# Editing an antibody Fv against an Opitutae acyl-CoA thioesterase

The site on this acyl-CoA thioesterase from Opitutae posed a mixed chemical problem. Nonpolar valines and prolines lay among charged side chains, so an antibody had to cover greasy surface without burying charges unpaired. All structures and binding outcomes here were computed, and none was tested experimentally.

Target: MPSEFSITRTVEFSETDMAGIVHFANFFYWMEACETAFYRSLPVPLVSFVPGQVLGWPRVRVSCDYRVPLRFNDTVGVKLFVKKIGTRSIGYLFQFRKDGVLCAQGEVTAVCVTAGEQGAMVPAPIPEDVRALLQVAPESAWKE

Starting Fv: VH: EVQLQQSGPELVKPGASVKISCKASGYNFTRNSINWMKQSPEKSLEWIGEIFALNGETTDNQKFKAKATLTVDKSSSTAYMQLKSLTSEDSAVYYCARYEYRYWGQGTSVTVSS VL: DIVLTQSPASLAVSLGQRATISCRASESLELFGLYYFQWYQQKPGQPPKVLIYAGSNLASGVPARFSGSGSGTDFSLNIHPVEEDDIAMYFCQQILDDPPTFGGGTKLEIK

In silico complex, binder last:
Amino acid sequence: MPSEFSITRTVEFSETDMAGIVHFANFFYWMEACETAFYRSLPVPLVSFVPGQVLGWPRVRVSCDYRVPLRFNDTVGVKLFVKKIGTRSIGYLFQFRKDGVLCAQGEVTAVCVTAGEQGAMVPAPIPEDVRALLQVAPESAWKE
Amino acid sequence: EVQLQQSGPELVKPGASVKISCKASGYNFTRNSINWMKQSPEKSLEWIGEIFALNGETTDNQKFKAKATLTVDKSSSTAYMQLKSLTSEDSAVYYCARYEYRYWGQGTSVTVSS
Amino acid sequence: DIVLTQSPASLAVSLGQRATISCRASESLELFGLYYFQWYQQKPGQPPKVLIYAGSNLASGVPARFSGSGSGTDFSLNIHPVEEDDIAMYFCQQILDDPPTFGGGTKLEIK
Repeated sequence: MPSEFSITRTVEFSETDMAGIVHFANFFYWMEACETAFYRSLPVPLVSFVPGQVLGWPRVRVSCDYRVPLRFNDTVGVKLFVKKIGTRSIGYLFQFRKDGVLCAQGEVTAVCVTAGEQGAMVPAPIPEDVRALLQVAPESAWKE
Repeated sequence: EVQLQQSGPELVKPGASVKISCKASGYNFTRNSINWMKQSPEKSLEWIGEIFALNGETTDNQKFKAKATLTVDKSSSTAYMQLKSLTSEDSAVYYCARYEYRYWGQGTSVTVSS
Repeated sequence: DIVLTQSPASLAVSLGQRATISCRASESLELFGLYYFQWYQQKPGQPPKVLIYAGSNLASGVPARFSGSGSGTDFSLNIHPVEEDDIAMYFCQQILDDPPTFGGGTKLEIK
């Protein structure tokens, strides 16, 4: 039962700004990459384009707190935690570490949607078989 | 066709317990949660809680946490709600409904008489 | 808890006319263009029946004379033209936050 997932990235020159540090927007791209890789690792797809099934997981709230700058050629561990599982939403927490040091922490709320009876995008409950594949990470796993 | 069939009316004395059943048919019971609601004559509907049929986990309204216990029996595709320590304030019609609130049971009237 | 305030508490409308029922939420029920809000009809001795889901979507089998509108905190159910079969209680519900909550209800009568 996964409650965590991680990837590793090397900071590219194009990801840095005029101050020589990683531009803040790249953390959101890294969160998306980590989340997408997490979905691929699951035995049941969280997204289906089959009508009547989960259509998608739009992100409705994202945030990132930055603590320690990252620079070109840094190796960054990006770790996803399943922080909360609601009826129609999942909350993820992301930690960005270099050499064990927490450099940034992000949060993402994704909501479950399907096509309604009229074809419009509408909220949907997380299917129970998908919900059962996930486990909320213990607070001790992400708490400093 | 999706159906939720609830158990019949209950007439009980204060202090007793009752267990209301909600038998599901026409869909995959273990893939779909069940919600429970209370409707008293002079009040709106109140949500009691939700039970996930696959693993039996619940999300409970704090107001009803000490009053109601939700369970499932997967082999009979039946959800249960037990109400404890009944008082006249518990007299109401109780409904089960599937997770999307499209399919409801017919309601179970509980009357607590002194 | 998110409070839903319905108005009016009762409404008498002539056959063929328009009935409008309002529901105001204590917090926005709109998120990313998604509406966590439903309308129900309940006739005596029957369970609630969903009329409108996710804000303005007409549930299957519900006549087109029912419509829902609104956004944010303010939502309306419209019935036009009103028919004798529409005599019932009407409730709004939010499903954004736990516990899900319902409005106090509106009784529709034919005058």

Residues are numbered sequentially along each chain, not by an antibody scheme.

## Step 1. Heavy R31Y and light L31F

Incorporating heavy R31Y and light L31F was predicted to reduce affinity sharply. Heavy R31, in CDR-H1, had formed a salt bridge with target D129, while light L31, in CDR-L1, lay against target V60. The variant could not be placed reliably. Lost charge pairing or crowding near V60 could have been responsible.

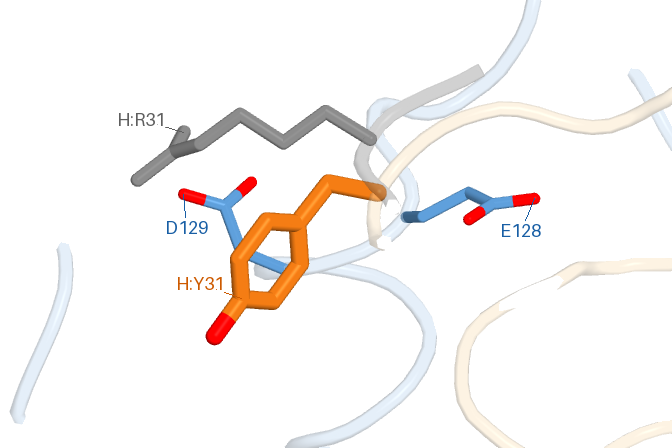
Heavy R31Y laid onto the earlier pose near target E128 and D129, with the old side chain gray, the new one orange and target residues blue. The close-ups each come from a single predicted structure, whose polar contacts are dashed; the discussion ignores those that don't recur across predictions.

## Step 2. Light L31V and Y53R

In predicted binding, light L31V with Y53R was a large step backward from the starting design. Light Y53, a framework residue, had rested on target G116 and E117 and hydrogen-bonded to the E117 backbone. No dependable pose emerged. Arginine might have paired with the glutamate but lacked tyrosine's flat ring, and valine shortened the reach toward target V60.

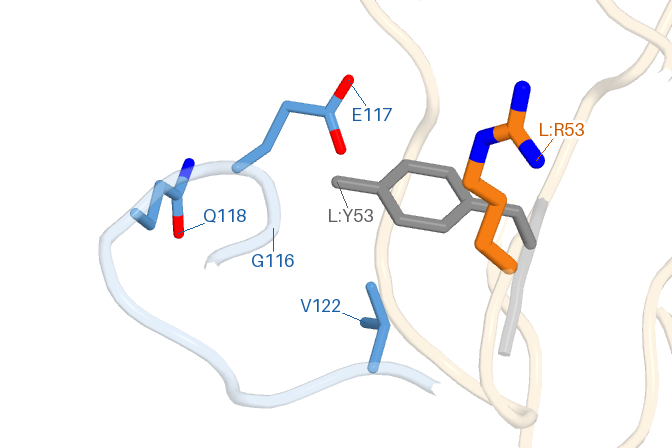
Light Y53R near target G116, E117, Q118 and V122.

## Step 3. Heavy S33T and light L31F

The call for heavy S33T with light L31F was that predicted binding fell steeply. Heavy S33 had made a backbone hydrogen bond with target E128, and the variant's placement was uncertain. A second loss involving light L31F suggested that a ring fitted poorly by target V60, although it was never tried alone.

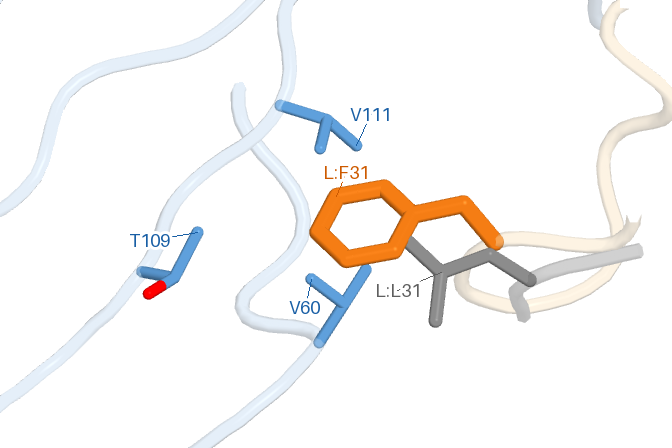
Light L31F laid onto the earlier pose near target V60, T109 and V111.

## Step 4. Heavy A53T and E100D

Heavy A53T with E100D was predicted to boost affinity, and both were carried forward. In CDR-H2, threonine kept alanine's backbone hydrogen bond to target E128. Neither acid at heavy 100, in CDR-H3, touched the target consistently. Heavy R31 settled against E128 but lost its salt bridge to target D129, so the contacts did not clearly explain the gain.

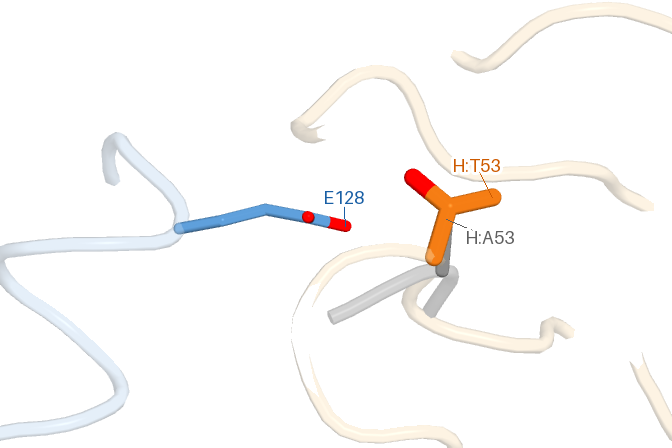
Heavy A53T beside target E128.

## Step 5. Heavy N32H and Y99G

In modelled binding, heavy N32H with Y99G improved on the best design so far, and both were kept. Heavy 32 only grazed target E128 before and after. Heavy Y99 had leaned on target P125. With glycine there, the backbone hydrogen-bonded to target R88, as it had at the start, and heavy D100 took over the P125 contact.

Heavy R31 regained its salt bridge with target D129 and exchanged packing against E128 for a backbone-to-backbone hydrogen bond. Removing the ring may have let the loops settle, though neither edit was isolated.

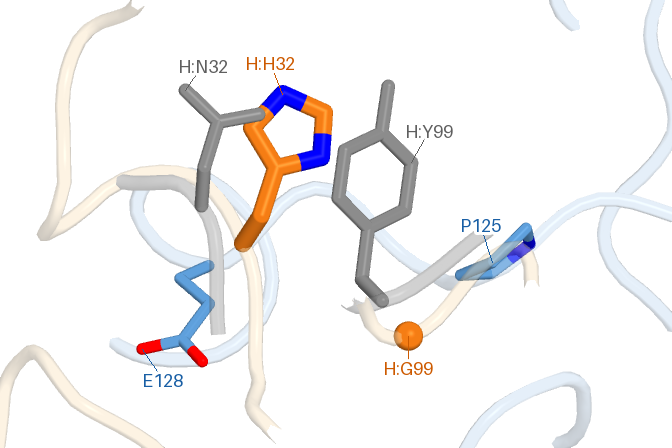
Heavy Y99G and N32H near target P125 and E128.

## Step 6. Light L58I and A59F

For light L58I with A59F, predicted binding was flat, and neither was kept. Both CDR-L2 positions had only skimmed the target near E117. Isoleucine gained a backbone hydrogen bond to target Q118, while phenylalanine stayed peripheral. Heavy R31 lost its backbone bond to target E128, perhaps offsetting that gain.

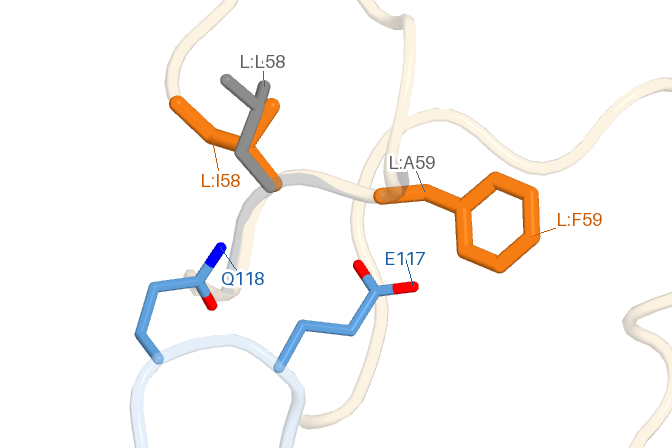
Light L58I and A59F near target E117 and Q118.

## Step 7. Heavy T30M and light F32L

Incorporating heavy T30M and light F32L was not expected to alter affinity, so both were dropped. Heavy 30 remained at the fringe of target E128. Light F32 had covered target P58, V60 and M121, whereas leucine held only V60. The aromatic ring appeared dispensable on this nonpolar patch.

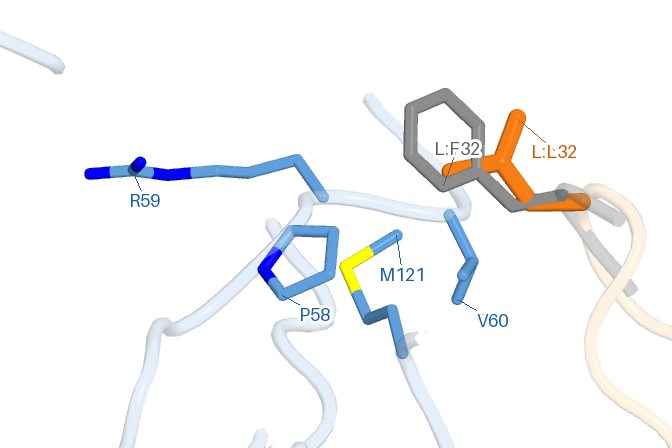
Light F32L near target P58, R59, V60 and M121.

## Step 8. Heavy D100Y and light L58S

In predicted binding, heavy D100Y with light L58S fell far behind the best design so far. Heavy D100 had sat against target P125, while light L58 merely brushed target E117 and Q118. No reliable pose was found. A bulky ring at the closer contact seemed the likelier cause.

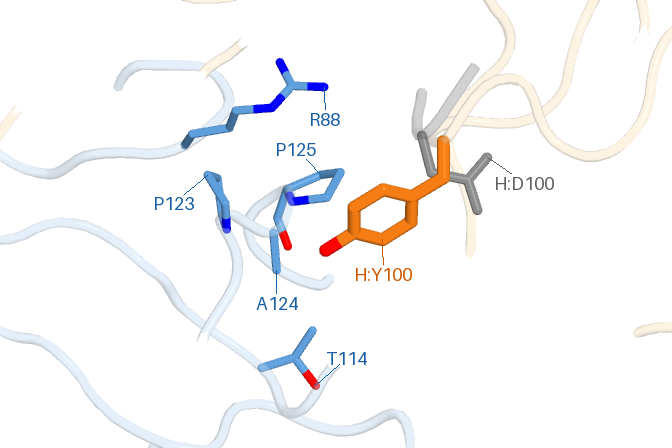
Heavy D100Y near target R88, T114, P123, A124 and P125.

## Step 9. Light L31T and Y35W

The prediction for light L31T with Y35W was level binding, and neither was adopted. Threonine kept leucine's contact with target V60, and light 35 stayed marginal to target P123. Since threonine resembles valine in shape, this hinted that light Y53R had been the larger problem in step 2.

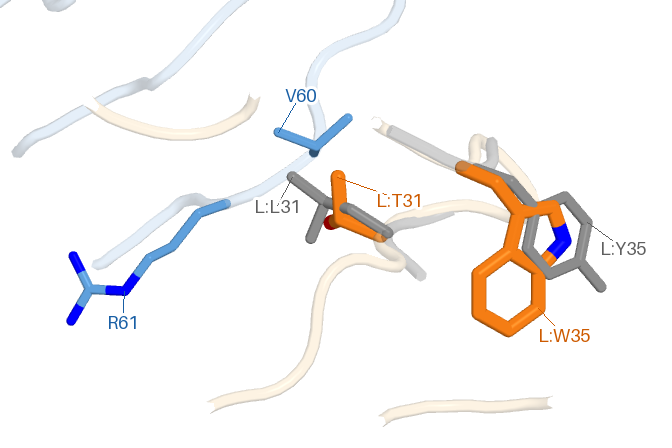
Light L31T and Y35W, with target V60 and R61.

## Step 10. Light Y35W and Y53W

Light Y35W with Y53W was predicted to reduce affinity. Light 35 again just grazed target P123. Tryptophan at light 53 retained contact with target V122 but lost tyrosine's packing against G116 and E117 and its hydrogen bond to the E117 backbone. Light S60 also lost its backbone bond with E117. Because Y35W had been tolerated in step 9, Y53W was the probable cause, consistent with a need for tyrosine's shape and hydroxyl.

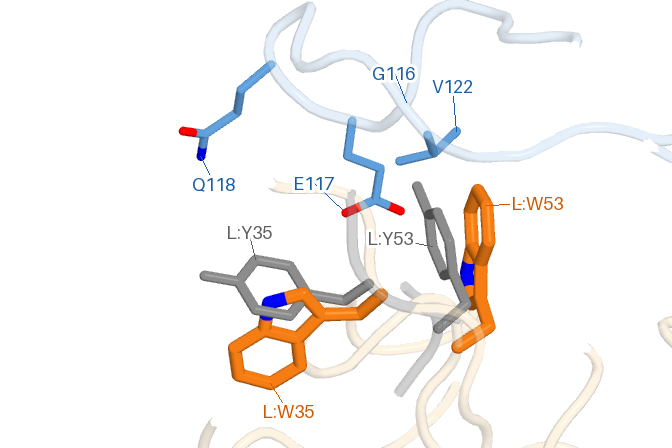
Light Y53W and Y35W, with target G116, E117, Q118 and V122.

## Step 11. Heavy E50Y and light I95G

In computed binding, heavy E50Y with light I95G was a major setback from the best design so far. Heavy E50 had touched and hydrogen-bonded to target T87, and light I95, in CDR-L3, had lain against target R88. The variant had no trustworthy placement. Swapping a carboxylate for a ring and removing a nonpolar side chain may have undermined the hold on this target loop from both chains.

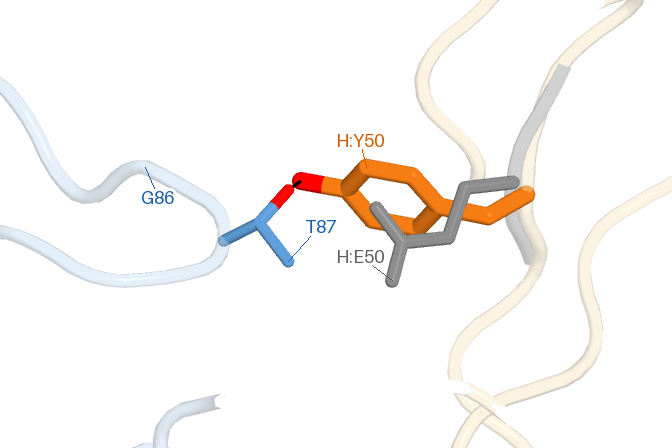
Heavy E50Y near target G86 and T87.

## Step 12. Light F32I and N57V

With light F32I and N57V, predicted binding was up, and both were carried forward. Isoleucine gave up target M121 but held P58 and V60, whereas leucine in step 7 had lost P58 too. Light N57 had skirted target Q118, A120 and V122, and valine instead nestled against E117. Light Y53 gained a further hydrogen bond to E117, while light S60 lost its own. A closer fit around E117 may have helped, but the credit could not be divided.

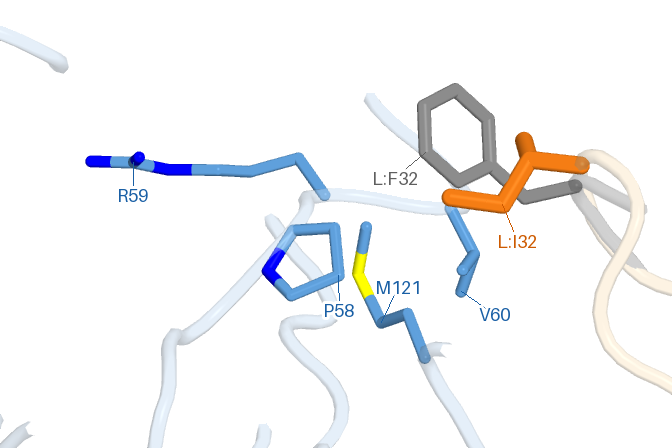
Light F32I near target P58, R59, V60 and M121.

## Step 13. Heavy D100Y and light L31N

Incorporating heavy D100Y and light L31N was predicted to weaken affinity greatly. Asparagine still met target V60, though as a polar partner for a greasy residue. Tyrosine reached target A124 as well as P125, but the backbone bonds from heavy G99 to target R88 and heavy R31 to target E128 disappeared. Together with step 8, this suggested that the ring displaced the heavy loops.

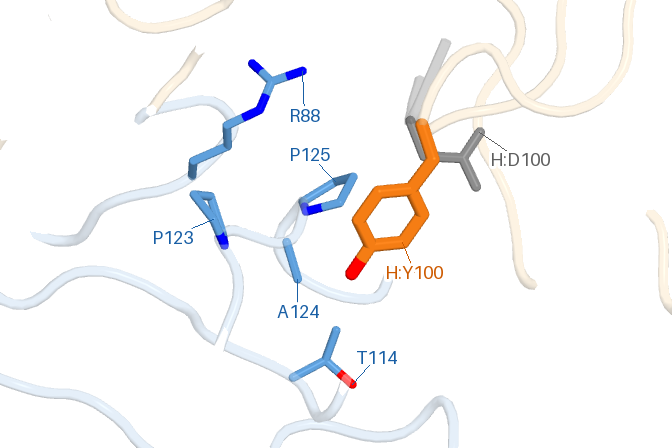
Heavy D100Y near target R88, T114, P123, A124 and P125.

## Step 14. Heavy R31G and Y101F

In predicted binding, heavy R31G with Y101F was neither a gain nor a loss, and the best design so far stood. Glycine gave up the salt bridge to target D129 and the backbone bond to E128, only brushing P127 and E128. Heavy 101 stayed marginal to target R88. The salt bridge thus looked dispensable, so its loss alone probably did not explain step 1.

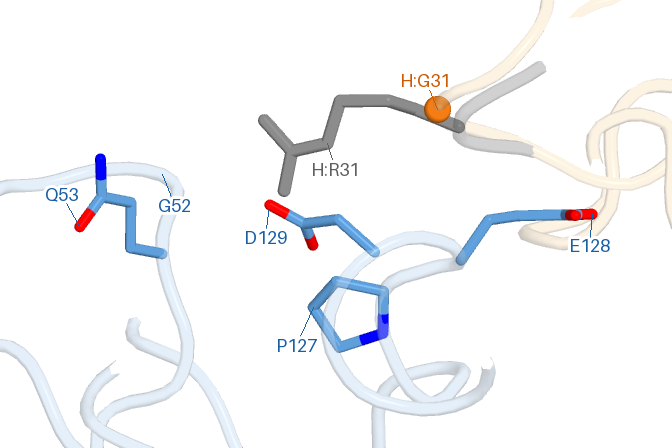
Heavy R31G near target G52, Q53, P127, E128 and D129.

## Step 15. Heavy S33G and light Y35K

The call for heavy S33G with light Y35K was unchanged predicted binding, and neither was kept. Glycine preserved the backbone hydrogen bond to target E128, which apparently needed no serine hydroxyl. Lysine, like tyrosine, scarcely reached target P123.

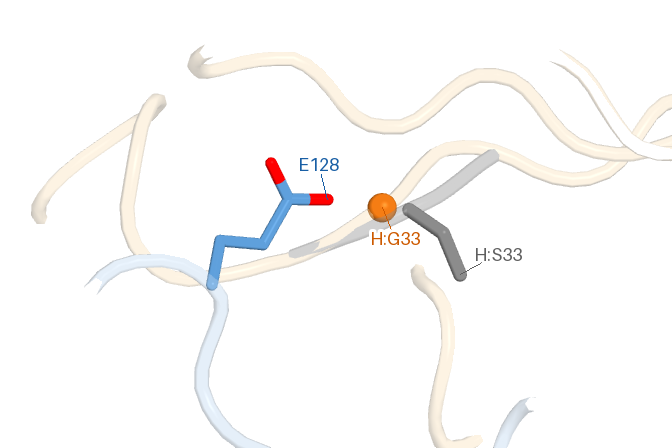
Heavy S33G beside target E128.

## The resulting design and what the target favored

The best design came from step 12 and carried heavy N32H, A53T, Y99G and E100D with light F32I and N57V. It had a confidently modelled interface and was predicted to bind far better than the start.

Final Fv: VH: EVQLQQSGPELVKPGASVKISCKASGYNFTRHSINWMKQSPEKSLEWIGEIFTLNGETTDNQKFKAKATLTVDKSSSTAYMQLKSLTSEDSAVYYCARGDYRYWGQGTSVTVSS VL: DIVLTQSPASLAVSLGQRATISCRASESLELIGLYYFQWYQQKPGQPPKVLIYAGSVLASGVPARFSGSGSGTDFSLNIHPVEEDDIAMYFCQQILDDPPTFGGGTKLEIK

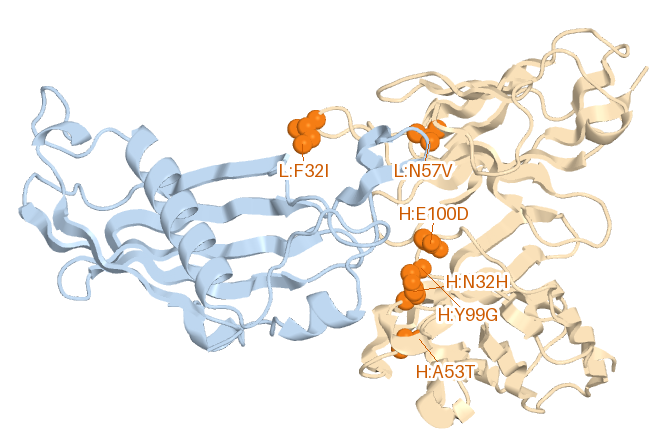
The final complex, with the target pale blue, the binder pale orange and side chains that differ from the start as orange spheres.

Around target E128, the predictions favored backbone hydrogen bonds involving heavy 33, 53 and 54, with heavy F52 packed alongside. Serine or glycine served at heavy 33, and the heavy R31 salt bridge appeared optional. Near target R88 and P125, they favored compact heavy G99 and D100. Heavy E50 and light I95, which held target T87 and R88, were best left in place.

On the nonpolar surface, the predictions favored leucine or threonine at light 31 and isoleucine at light 32, facing target V60. Light L34, Y36 and A54, never edited, covered the stretch around target V122 and P123. Target E117 was best served by light Y53, with light V57 beside it and a salt bridge from heavy R102.

The predictions argued against replacing light Y53 or putting aromatic rings at light 31, heavy 50 or heavy 100, although every such edit came paired with another. Fringe positions such as heavy 30, heavy 101 and light 35 tolerated change but offered no evident gain.